Interviewer: The target is VacJ from Flavobacterium: MNRSAITITPKQPFIDWANTLTPEFPMEINVLGESHTYLTNPDFDNADKHIKKYYKEIFEEELFGIWTDQNDWPEKLDYKTFCNWFHFEISDWVQDLSNKPLFDNF

The starting antibody Fv, numbered sequentially along each chain, is: VH: QVQLVQSGAEVKKPGASVKVSCKASGYTLTNYSDHWVRQAPGQGLEWMGRITSDGKVIKYAPRLQDRVTMTRDTSTSTVYMELSSLRSEDTAVYYCARMDSSGNDYWGQGTTVTVSS VL: DVVMTQSPLSLPVTLGQPASISCKSSQSVLGRFGQQRLNWFQQRPGQSPRRLIYRISHRDSGVPDRFSGSGSGTDFTLKISRVEAEDVGVYYCMQFLRGLATFGQGTRLEIK

All structures and binding outcomes here are computer predictions, not measurements.

Tighter or looser binding after VH M99->N?

Designer: Far looser, by prediction, so the starting Fv remains our template. This CDR-H3 methionine rests against target E24. The asparagine design cannot be placed reliably, so I can only infer that a short, polar side chain replaces that packing poorly.

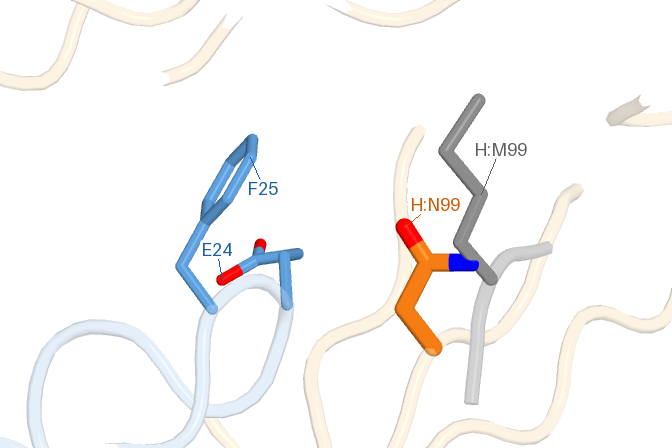
VH M99->N near target E24 and F25, with the old side chain gray, the new one orange and target residues blue. Throughout, dashed lines are the polar contacts of just the one model drawn; the text goes by what most predictions agree on, which may be fewer bonds.

Interviewer: True or false: VH S33->K + VL R37->Y strengthens binding.

Designer: False; predicted binding gets much weaker. In the template, VH S33 hydrogen-bonds to target E24, and VL R37 to target T22 and the F25 backbone. No dependable structure emerges for the pair. Crowding is plausible, but neither mutation can be singled out.

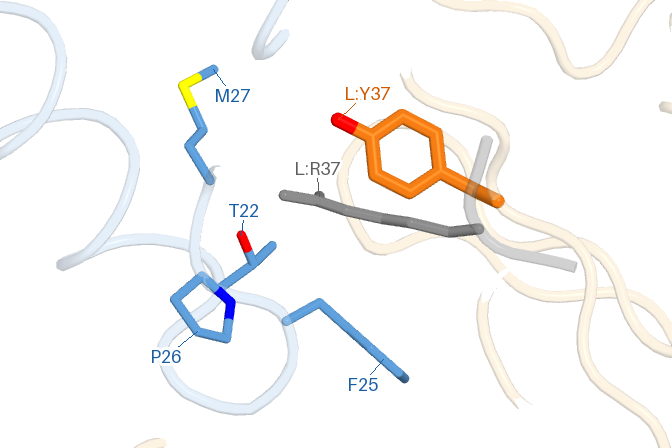
VL R37->Y overlaid on the template's pose, near target T22, F25, P26 and M27.

Interviewer: What is the expected effect of VL F33->Y?

Designer: It is expected to enhance binding, and becomes the template. The CDR-L1 ring keeps its place among target P10, F14, V31, E34 and H36, adding hydrogen bonds to H36 and E62. The hydroxyl probably satisfies the pocket's polar edge, outweighing a lost contact between VL R98 and target I66.

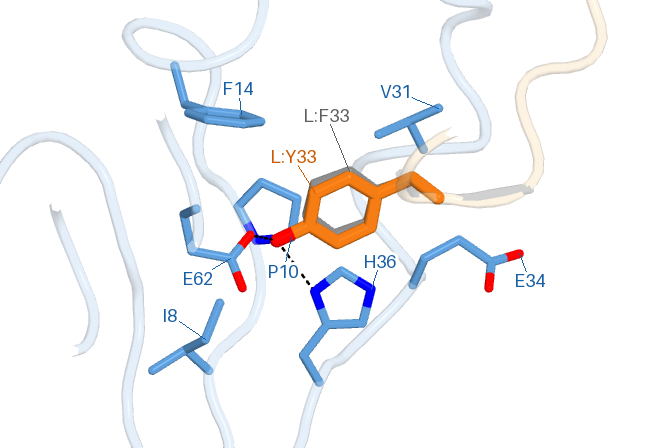
VL F33->Y among target P10, F14, V31, E34, H36 and E62.

Interviewer: What does VH S33->A + VL H58->K do to binding?

Designer: Positive, in the prediction, and both carry forward. In CDR-H1, alanine gives up the hydrogen bond to target E24 but still sits against it. In CDR-L2, histidine grazes target E28, while lysine finds no stable partner. These contacts don't explain the gain.

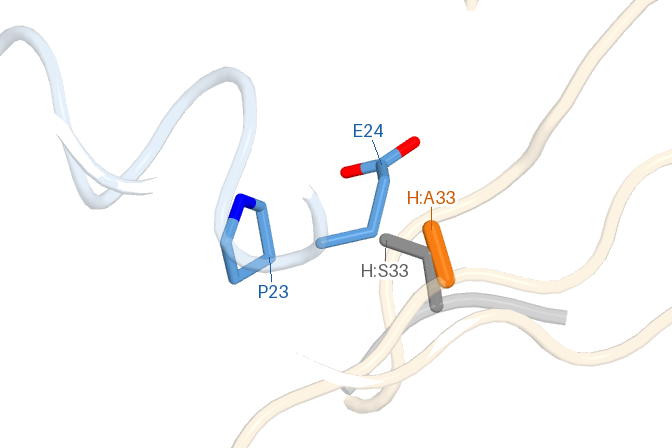
VH S33->A beside target P23 and E24.

Interviewer: Tighter or looser after VH K59->R + VH S101->R?

Designer: Looser, as modelled, so the template stays. VH R59 keeps target W67, reaches D69 and hydrogen-bonds to T68, while VH R101 meets target P26 as serine does. VL F96 loses touch with target E24. The added contacts bring no net benefit, and the responsible mutation is unclear.

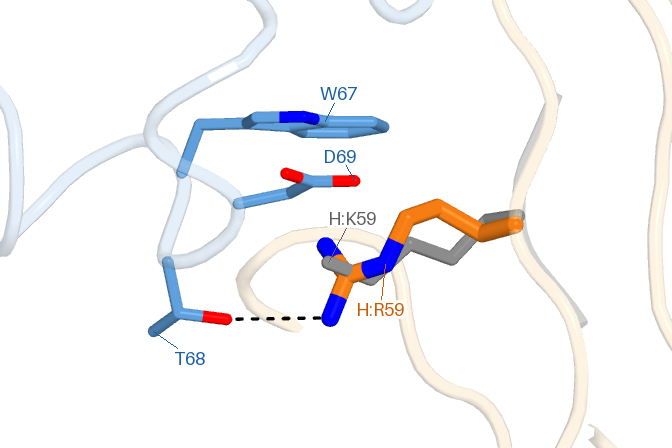
VH K59->R beside target W67, T68 and D69.

Interviewer: True or false: VH M99->Y + VL R37->L strengthens binding.

Designer: False; computed binding is essentially unchanged, and neither is kept. The tyrosine touches target F25 as well as E24. The leucine stays against F25 but lacks arginine's hydrogen bonds. Extra packing, plus a new backbone hydrogen bond from VL R32 to target H36, may offset that loss.

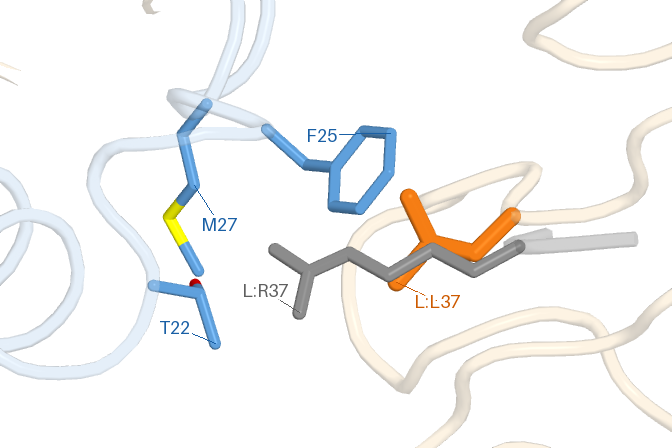
VL R37->L near target T22, F25 and M27.

Interviewer: What should I expect from VH S101->E?

Designer: No real effect on binding is expected, so serine stays. Either side chain lies against target P26, and the added charge finds no partner from this CDR-H3 position.

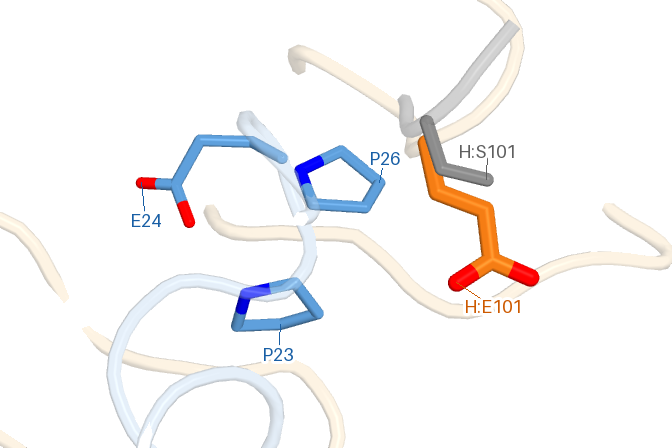
VH S101->E near target P23, E24 and P26.

Interviewer: The effect of VH T52->A?

Designer: Negative, by prediction, so threonine stays. It leans on target P23 from CDR-H2, and alanine seems too short to reach the proline ring. VL F96 also loses target T22, and new contacts elsewhere apparently fail to compensate.

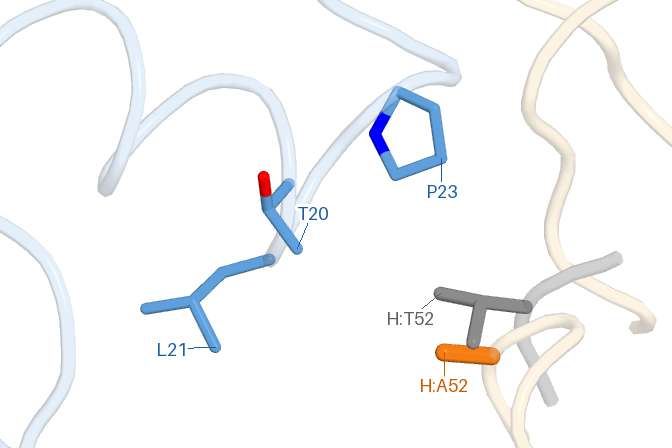
VH T52->A near target T20, L21 and P23.

Interviewer: Tighter or looser after VH V57->Y + VL R55->K?

Designer: Neither, really, as modelled, so the template stands. The tyrosine keeps valine's contacts with target L21 and W67 and adds T20 and D72. The lysine loses arginine's salt bridge to target E28 and only brushes P26. The effects may cancel, or both may be small.

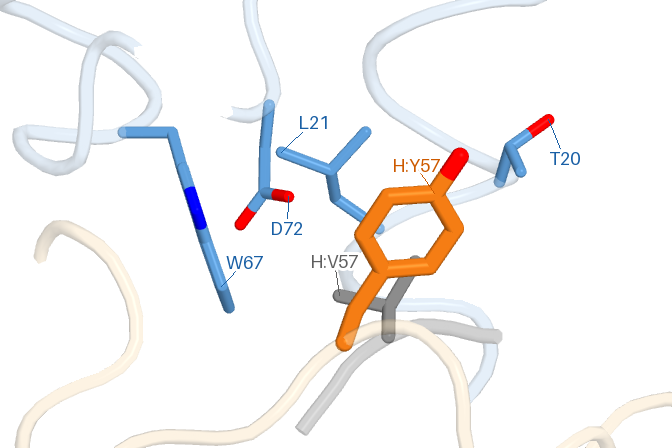
VH V57->Y among target T20, L21, W67 and D72.

Interviewer: True or false: VL A101->M strengthens binding.

Designer: False; predicted binding hardly moves, and alanine stays. It has no lasting target contact from CDR-L3, whereas methionine reaches target F25. VL R37 and VL F96 already touch that residue, so more cover may add little.

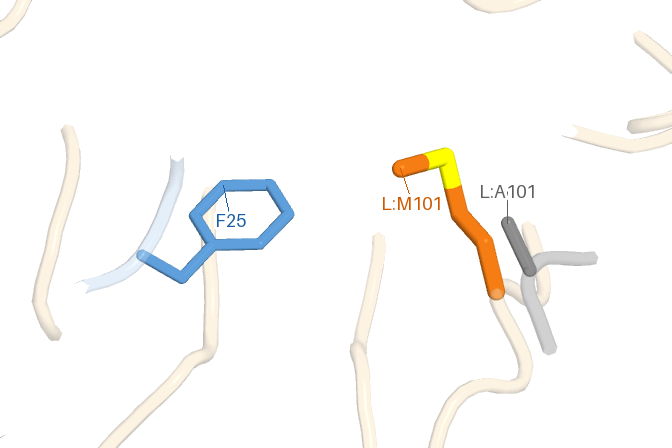
VL A101->M beside target F25.

Interviewer: Briefly, what is the expected effect of VL R37->K?

Designer: Essentially none is expected, so arginine stays. Lysine only skims target T22 and F25, without arginine's hydrogen bonds. That suggests these CDR-L1 bonds matter less than the structure implies.

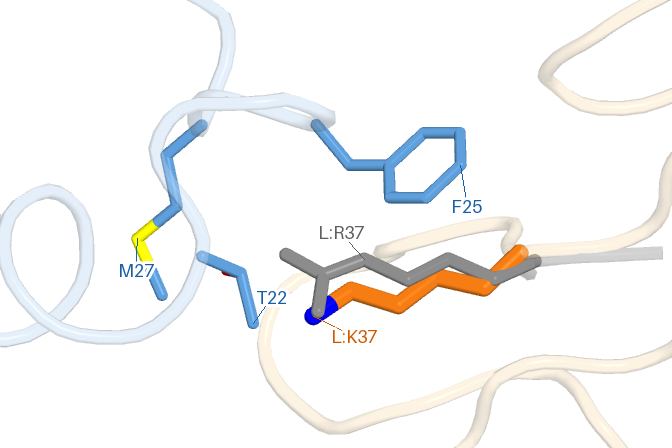
VL R37->K near target T22, F25 and M27.

Interviewer: A verdict on the effect of VL R98->M?

Designer: Positive, as computed, making this the template. Both CDR-L3 side chains lie against target G65 and I66, and an uncharged one probably suits that nonpolar helical patch better. The gain comes despite VL R32 losing its salt bridge to target E62.

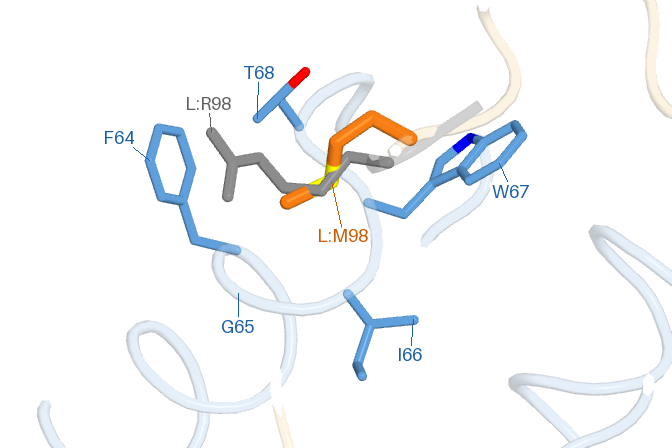
VL R98->M alongside target G65, I66, W67 and T68.

Interviewer: Tighter or looser after VH V57->L + VL F96->M?

Designer: Predicted looser, so neither is kept. The leucine adds target D72 to valine's contacts, and VH K59 gains salt bridges to target D69 and D72. But where VL F96 touches target T22, E24 and F25, methionine retains only F25, and VL R37 loses its hold on that residue. Losing the ring is a plausible cause, though this pair cannot prove it.

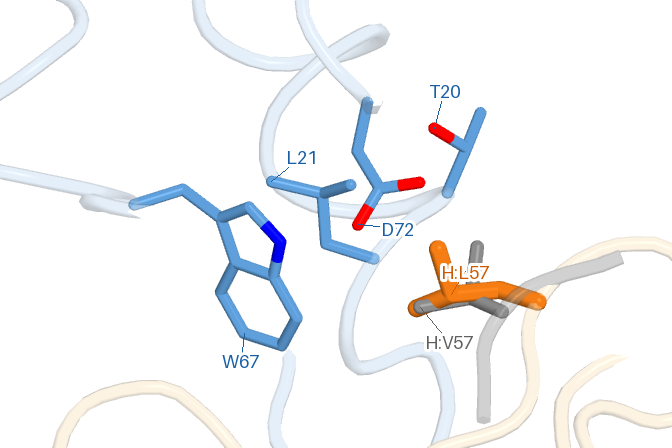
VH V57->L among target T20, L21, W67 and D72.

Interviewer: True or false: VL R55->E strengthens binding.

Designer: True, predicted binding improves, and the template takes it. Local contacts don't explain this: arginine forms a salt bridge with target E28 and a hydrogen bond to the P26 backbone, while glutamate puts like charges together. The benefit may arise elsewhere, as VH K59 pairs with target D69, VL R32 gains a backbone hydrogen bond to target H36, and VL Y33 reaches target I66.

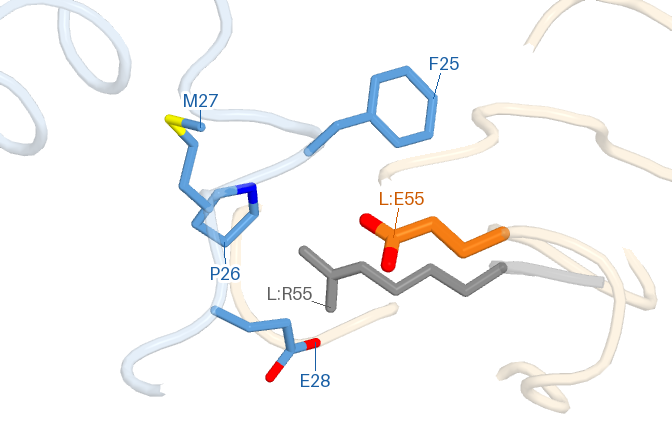
VL R55->E near target F25, P26, M27 and E28.

Interviewer: What is expected of VH S101->R + VL R37->G?

Designer: It is expected to diminish binding, so both are dropped. VH R101 still meets target P26, but glycine abandons target T22 and F25, and VH K59 loses its bridge to target D69. Removing a side chain may leave a gap, yet VH S101->R appears in an earlier losing pair too, so either could be responsible.

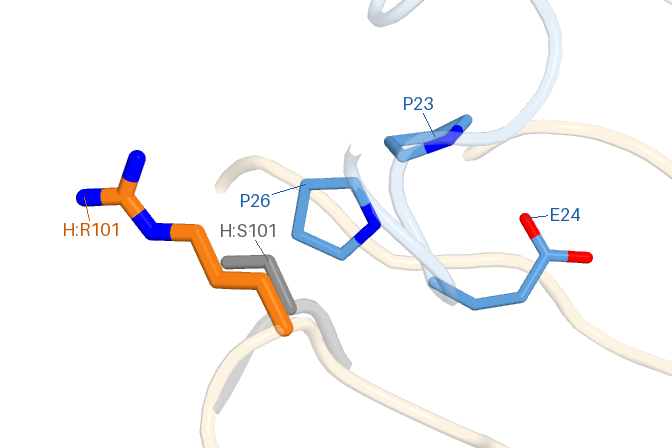
VH S101->R near target P23, E24 and P26.

Interviewer: The effect of VL M98->R?

Designer: Negative, by prediction, so methionine stays. Here it spans target G65, I66, W67 and T68. Arginine keeps only G65 and I66, and VL Y33 also loses target I66. The reversal supports a preference for nonpolar packing here.

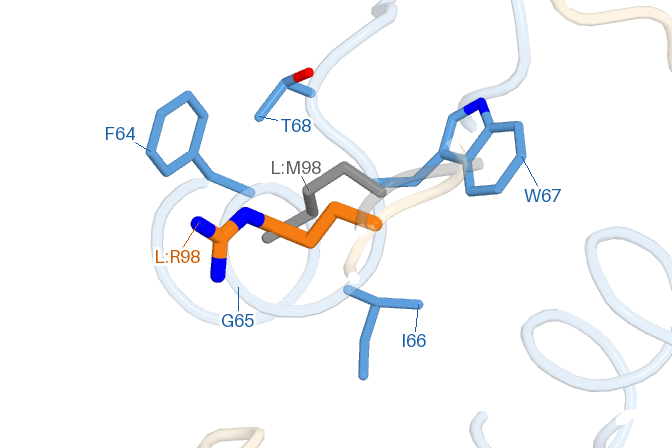
VL M98->R alongside target G65, I66, W67 and T68.

Interviewer: Which design ranks highest overall?

Designer: The one with VH S33->A + VL F33->Y + VL R55->E + VL H58->K + VL R98->M, predicted to bind far better than the start: VH: QVQLVQSGAEVKKPGASVKVSCKASGYTLTNYADHWVRQAPGQGLEWMGRITSDGKVIKYAPRLQDRVTMTRDTSTSTVYMELSSLRSEDTAVYYCARMDSSGNDYWGQGTTVTVSS VL: DVVMTQSPLSLPVTLGQPASISCKSSQSVLGRYGQQRLNWFQQRPGQSPRRLIYEISKRDSGVPDRFSGSGSGTDFTLKISRVEAEDVGVYYCMQFLMGLATFGQGTRLEIK

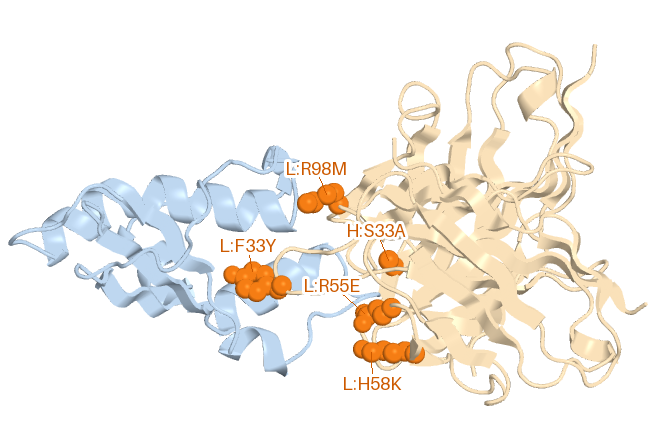
The final complex, with the target pale blue, the binder pale orange and side chains differing from the start as orange spheres.

Interviewer: What does this target want from a binder?

Designer: The predictions favor a close fit around the target loop from T22 to E28. VH H35 and VH R50 give target E24 polar partners, with a small VH A33 and a long, nonpolar VH M99 alongside. VH T52 covers target P23, and aromatic VL F96 meets target F25.

Beyond that loop, they favor tyrosine at VL 33, bonding to target H36 and E62, and methionine at VL 98 against target G65 and I66. Glutamate is preferred to arginine at VL 55, in a design where VL K58 pairs with target E28.

They disfavor asparagine at VH 99, alanine at VH 52 and arginine at VL 98. With evidence only from pairs, they also caution against lysine at VH 33, arginine at VH 59 or VH 101, tyrosine or glycine at VL 37, and leucine at VH 57 with methionine at VL 96. Extra contacts alone do not reliably improve predicted binding.